A binder for this SnoaL-like domain-containing protein from Betaproteobacteria has to cover a surface, largely β-strand, where hydrophobic side chains lie beside acidic ones. The chemical problem is to bury the former without leaving the latter stripped of water and unpaired.

Target sequence: MNLMVTIPQHGKAGELHDMRTFLADVDQFFVIEAWRVQVEECLGEGALSIEKRSGADATMSDREFRAAYEGIYQTIDGSFVGMQGGVQKCSLLAVDSTCWEISGSVEFERHMVSRYGSWPTTR

Starting nanobody (VHH): QVQLVESGGGLVQPGGSLRLSCAASGSISSMALMGWYRQAPGEQRESVASMFRRGLINYADSVKGRFTISRDNAKNTVALQMNSLKPEDTAVYYCHALEVRGYSGTNYWGQGTQVTVSS

In silico complex, binder last:
């Protein structure tokens, strides 16, 4: 029984998939007005500012989030909840630098697995 | 493989409290993520609370301030303390754990425990 989908952080060529990658995917399915962001550790330009915000008020407008996360190429552990009208529409969790646990609509979840593969991959 | 077994569900009045427990058949200290999901009849499943190995804890907005997730590594249990319960909290609650080994791993789910909040 699966109550969400899991996708890898790394693509087949070793490229990293993170929120700056996924925002275009999110846009196909949702109108997100604000993000609740909680990040333990991330890497990239602006990482310290993002990590510091997570210890205070973690909610950002969508515009603020996109600007803040533009330079972040990997989230080690973090939580990103997309909201419209105060209602949660999607949730993306980066786990242990390895995978993303993703929930939202069935259509969104299927899209994410189709585009990024399921984790762990069958080998 | 790890088995997860939930307990502590039941019927409670609005405003009441319940404590859910999840017992794991193996060590939970190796789990990258542990948490609770819930699903009510006819609804999509919802993350309720999650706890990362490194200490990050996330709650759904609808339960924040009322629910507390905790773990006891020595007893291999994860608990969900649910206070100020509302009829909207009525659902089957599932324990979840994510084990990571390199770029591989496994999601584990319990069978679920029913929580009913009704006067």

The structures and binding effects described here, however plausible, are computed and have not been measured. Numbering is sequential along each chain. Mutated residues belong to the binder and their contact partners to the target. Each step is compared with the parent sequence, the best design so far.

## Step 1: Tyr59Asn and Leu98Tyr

In CDR2, the Tyr59 backbone hydrogen-bonds to target Arg36; in CDR3, Leu98 packs against target Val95, Glu101 and Trp119. There is reason to expect that the pair makes binding much weaker. No reliable pose emerges. Tyrosine may crowd the space leucine fills, but either mutation could be responsible.

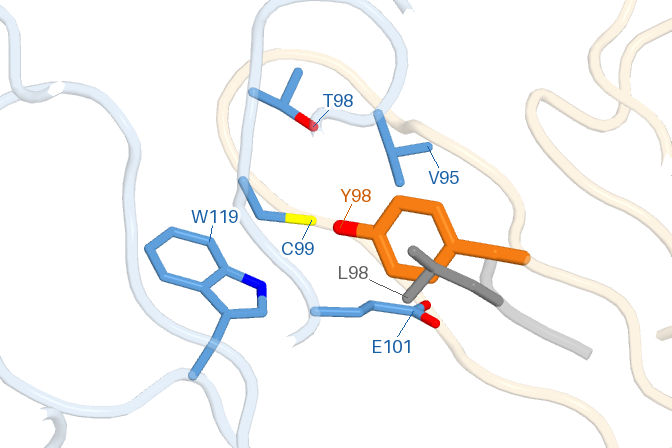
Leu98Tyr near target Val95, Glu101 and Trp119, with the old side chain gray, the new one orange and target residues blue. These views use one predicted model apiece and draw its polar contacts as dashes; a bond that most other predictions lack is treated as absent in the text.

## Step 2: Leu56Asp and Tyr59Glu

CDR2's Leu56 lies against target Gln38 and Gly78, while Tyr59 makes its backbone bond. These mutations make predicted binding much weaker. Asp56 sits close to target Glu40, suggesting charge repulsion, and Glu59 only grazes Gln38.

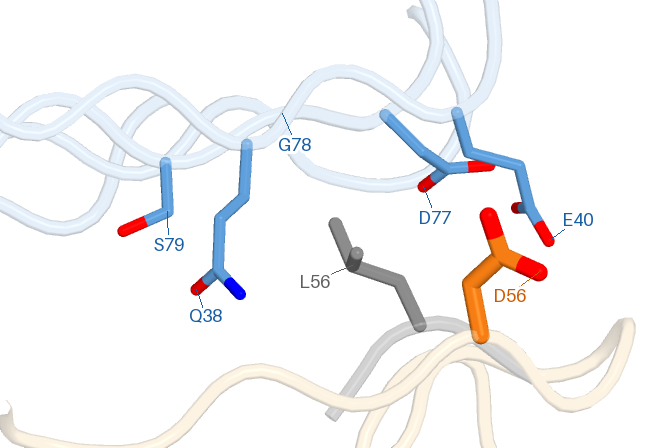
Leu56Asp with target Gln38, Glu40 and Gly78.

## Step 3: Ala32Glu and Val100Tyr

Ala32 in CDR1 just reaches target Val95 and Asp96, and Val100 in CDR3 contacts Thr98. When introduced into this binder, the pair severely impairs modelled binding. The pose becomes uncertain; an acid beside target Asp96 or excess bulk at 100 are possible causes.

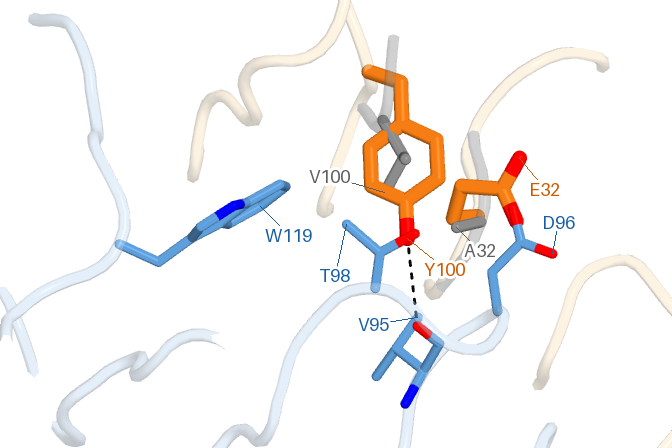
Val100Tyr and Ala32Glu with target Val95, Asp96 and Thr98.

## Step 4: Asn58Gly

Asn58 in CDR2 touches and hydrogen-bonds to target Ser79. With Asn58Gly, the binder is predicted to bind more tightly, and this becomes the parent sequence. Gly58 hardly reaches the target, but binder Tyr37 gains contact with Met4, and Leu56 with Val39. Perhaps the amide fits poorly here despite its hydrogen bond, and removing it lets the binder settle.

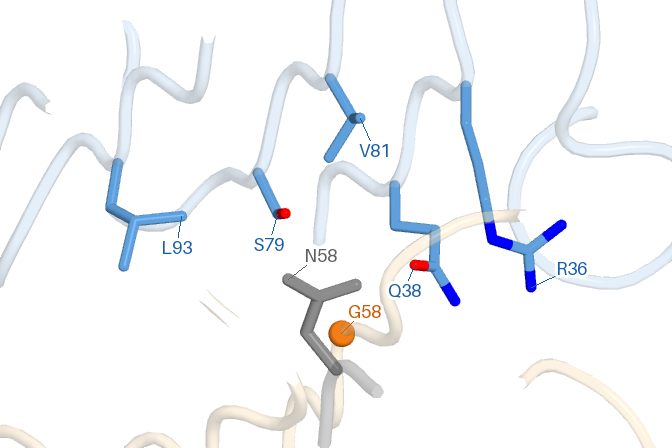
Asn58Gly with target Gln38, Ser79 and Val81.

## Step 5: Ala32Pro and Arg53Lys

Ala32 brushes target Val95 and Asp96, and CDR2's Arg53 forms a salt bridge with Asp96. The model says the pair weakens the interface. Pro32 packs against both residues and Lys53 keeps the bridge, yet binder Tyr59 loses its backbone bonds to Arg36 and Gln38. A small shift in seating may be the cost.

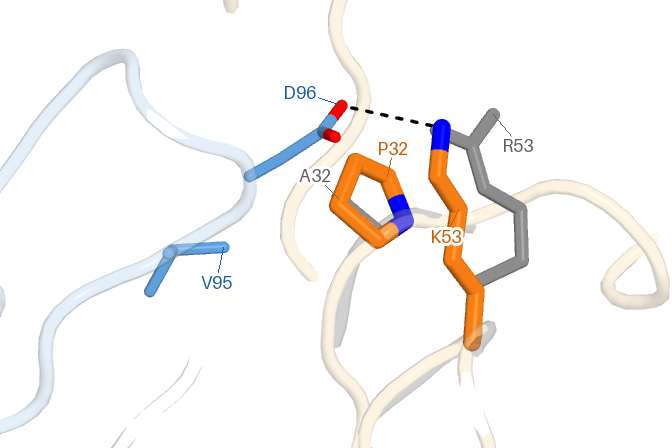
Ala32Pro and Arg53Lys with target Val95 and Asp96.

## Step 6: Arg54Lys

Arg54 in CDR2 pairs with target Glu41. There is reason to expect that Arg54Lys makes binding neither stronger nor weaker, so the parent sequence stays. Lys54 only skirts Glu40, Glu41 and Asp77. Positive charge near these acids may suffice without a close salt bridge.

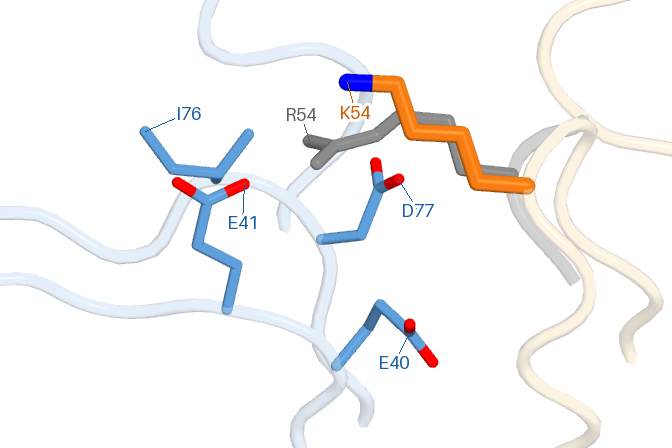
Arg54Lys with target Glu40, Glu41 and Asp77.

## Step 7: Gly58Phe and Tyr103Arg

Gly58 makes only glancing contact with target Gln38 and Ser79; in CDR3, the Tyr103 backbone bonds to Trp119. These mutations make predicted binding stronger, and both are carried forward. Phe58 covers target Val81, Ser91 and Leu93, while Arg103 keeps the backbone bond and reaches His10. Burying that largely hydrophobic patch is a likely benefit, though the two contributions cannot be separated.

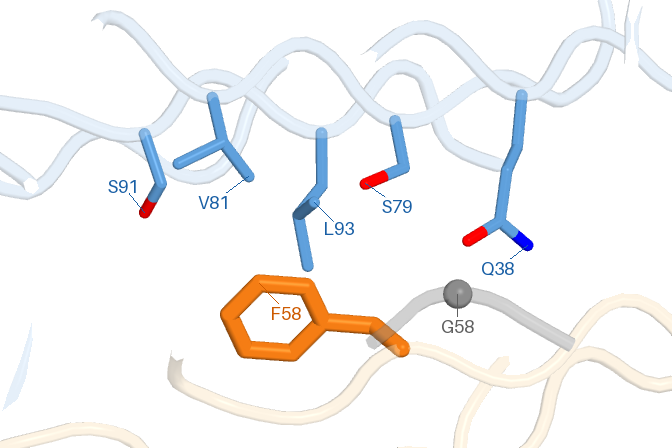
Gly58Phe with target Val81, Ser91 and Leu93.

## Step 8: Phe52Trp

CDR2's Phe52 rests on target Asp77, Leu93 and Val95. When introduced into this binder, Phe52Trp has little effect on modelled binding and is not kept. Trp52 hydrogen-bonds to Asp77 and the Ala94 backbone but gives up Val95, so gains and losses may cancel.

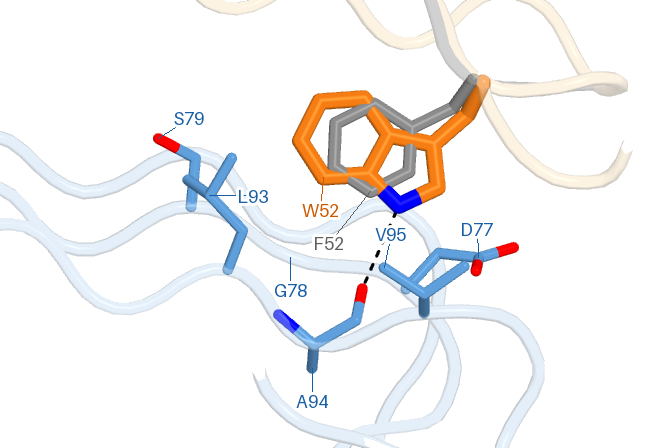
Phe52Trp with target Asp77, Leu93, Ala94 and Val95.

## Step 9: Leu33Trp and Arg54His

Leu33 in CDR1 contacts target Val95 and Glu101, and Arg54 now pairs with Glu41, Asp77 and Asp96. With both mutations, the binder is predicted to bind far less tightly. No dependable pose remains. Tryptophan may be too large, and histidine, mostly uncharged, would leave the acids without a countercharge.

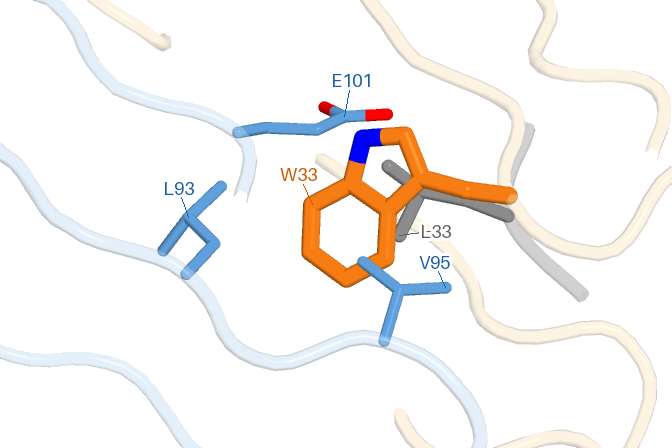
Leu33Trp with target Leu93, Val95 and Glu101.

## Step 10: Phe52Tyr and Asn107Asp

Phe52 lies on target Asp77, Leu93 and Val95, and CDR3's Asn107 touches Met4 and Thr121. The model says the pair weakens the interface. Tyr52 adds hydrogen bonds to the backbone of target Gly78 and Ala94, but Asp107 approaches Glu101, where repulsion probably outweighs any gain.

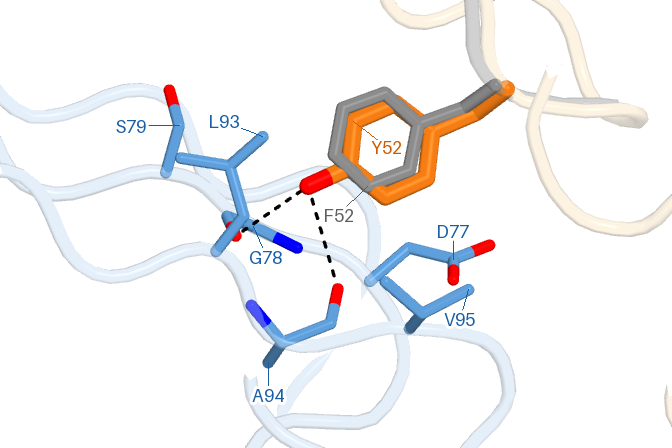
Phe52Tyr with target Asp77, Gly78, Ala94 and Val95.

## Step 11: Phe58Tyr and Gly102Asn

Phe58 covers target Val81, Ser91 and Leu93, and the backbone of CDR3's Gly102 bonds to Thr98. There is reason to expect that the pair leaves binding about the same, and neither is kept. Tyr58 retains the packing and adds a hydrogen bond to Gln88, while Asn102 loses the bond to Thr98, possibly an even trade.

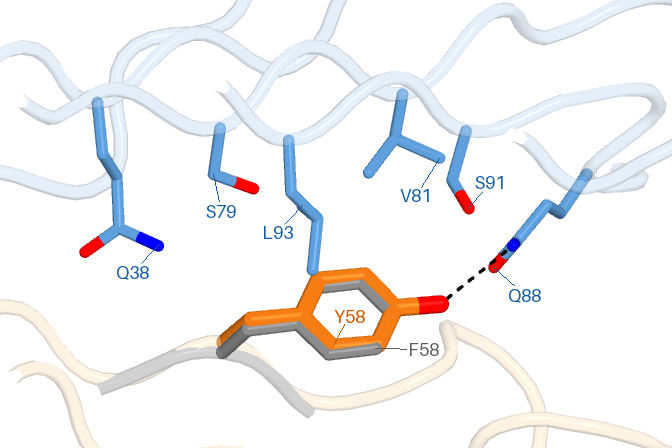
Phe58Tyr with target Val81, Gln88, Ser91 and Leu93.

## Step 12: Phe52Tyr and Asn107His

Phe52 still contacts target Asp77, Leu93 and Val95, and Asn107 contacts Met4 and Thr121. These mutations make predicted binding stronger, and both enter the parent sequence. Tyr52 again bonds to the Gly78 and Ala94 backbone. His107 packs against Met4, Thr6 and Trp119 and hydrogen-bonds to Thr6. Only position 107 differs from step 10, so histidine is favored over aspartate, probably because it adds packing without negative charge. Tyr52's own contribution is unresolved.

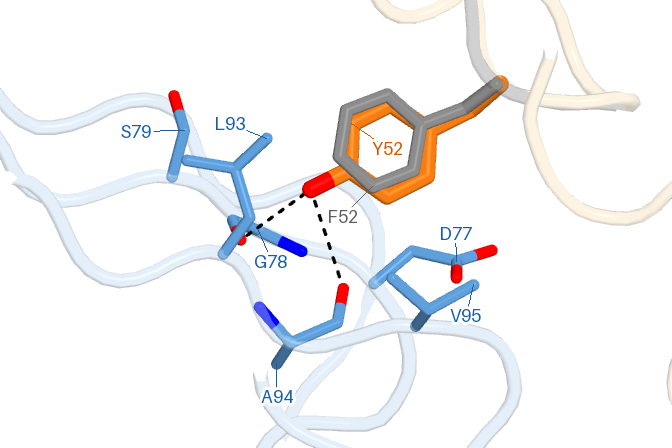
Phe52Tyr with target Gly78, Leu93, Ala94 and Val95.

## Step 13: Tyr52Leu and Tyr59Arg

Tyr52 has its two hydrogen bonds and packs against target Asp77 and Val95; Tyr59 now scarcely reaches Arg36. When introduced into this binder, the pair severely impairs modelled binding. Leu52 still packs but loses both bonds, and Arg59 finds no stable partner. Losing the ring at 52 may matter, as may placing positive charge near target Arg36.

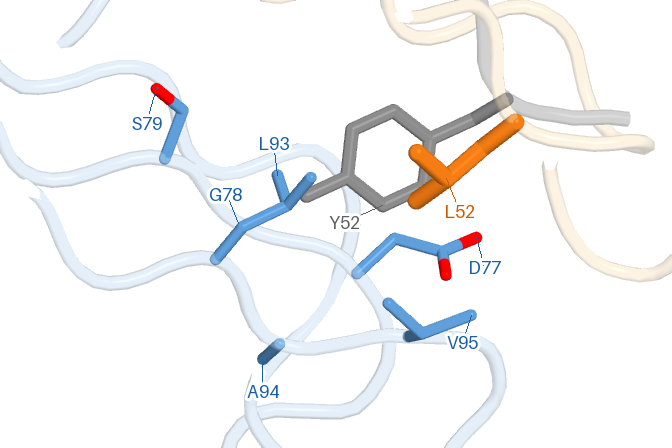
Tyr52Leu with target Asp77, Gly78, Ala94 and Val95.

## Step 14: Ile57Val and Tyr59Leu

In CDR2, the Ile57 backbone bonds to target Gln38, and Tyr59 grazes Arg36. With these mutations, the binder is predicted to bind about as tightly, and the parent sequence stays. Val57 preserves the backbone bond, and Leu59 makes no lasting contact. Neither original side chain seems essential in this design.

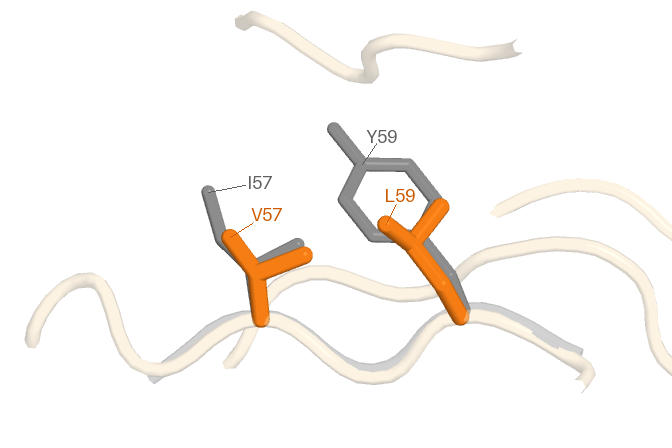
Ile57Val and Tyr59Leu, with no target residue close enough to be drawn.

## Step 15: Arg54His and Gly105Lys

Arg54 pairs with target Glu41 and Asp77, and CDR3's Gly105 sits lightly against Trp119 and Pro120. The model says the pair greatly weakens the interface. It yields no trustworthy pose, as in step 9. The shared Arg54His is therefore suspect, although it is never tested alone and lysine may not fit at 105.

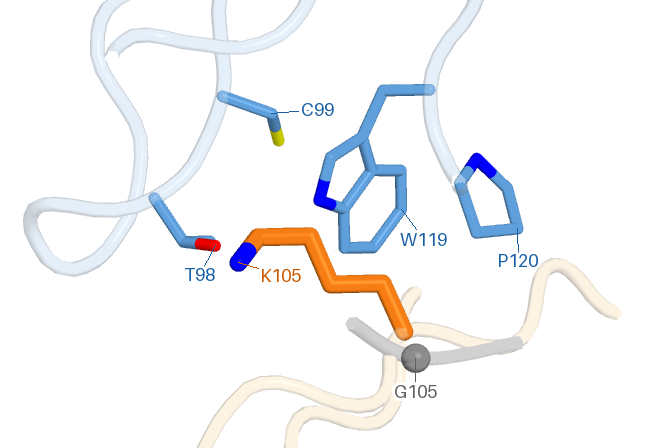
Gly105Lys laid onto the earlier design's pose, with target Trp119 and Pro120.

## Step 16: Phe58Tyr

Phe58 packs against target Ser79, Val81, Ser91 and Leu93. There is reason to expect that Phe58Tyr alone makes binding neither stronger nor weaker, so phenylalanine stays. Tyr58 keeps those contacts and bonds to Gln88. That bond may merely repay the cost of taking the hydroxyl out of water.

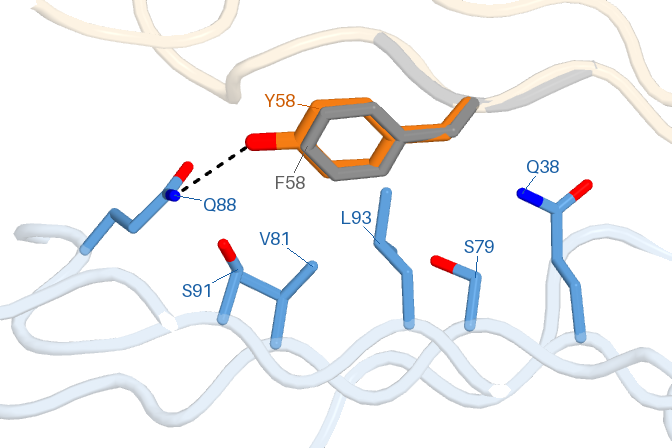
Phe58Tyr with target Ser79, Val81, Gln88, Ser91 and Leu93.

## What this target asks of a binder

The best design comes from step 12 and differs from the start by Phe52Tyr, Asn58Phe, Tyr103Arg and Asn107His. Its predicted binding is far better, and its interface is modelled with confidence.

Final sequence: QVQLVESGGGLVQPGGSLRLSCAASGSISSMALMGWYRQAPGEQRESVASMYRRGLIFYADSVKGRFTISRDNAKNTVALQMNSLKPEDTAVYYCHALEVRGRSGTHYWGQGTQVTVSS

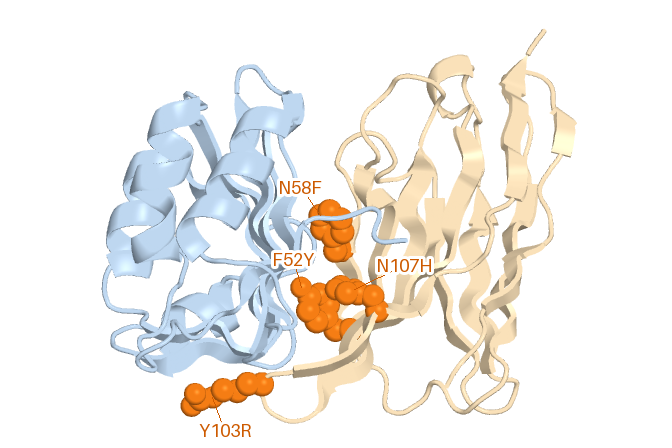
The whole final complex, with the target pale blue, the binder pale orange and side chains that differ from the start as orange spheres.

The predictions favor aromatic rings at binder positions 52, beside target Asp77 and Val95, and 58, over Val81 and Leu93. Extra hydrogen bonds from these rings do not by themselves guarantee a gain. They also favor positive charge facing the target's acids: Arg53 at Asp96, and arginine or lysine at 54 near Glu41 and Asp77.

In CDR3, the preferred design places His107 against target Met4, Thr6 and Trp119, and Arg103 beside His10. Binder Leu33, Leu56, Leu98 and Val100 supply compact hydrophobic packing, while framework Tyr37, Arg45 and Trp109 cover the target's Leu3–Met4 segment.

The predictions argue against acids at binder positions 56 and 107, near target Glu40 and Glu101. Histidine at 54, large aromatics at 33, 98 or 100, glutamate or proline at 32, and polar or charged replacements at 59 also look risky, though each is seen only alongside another mutation.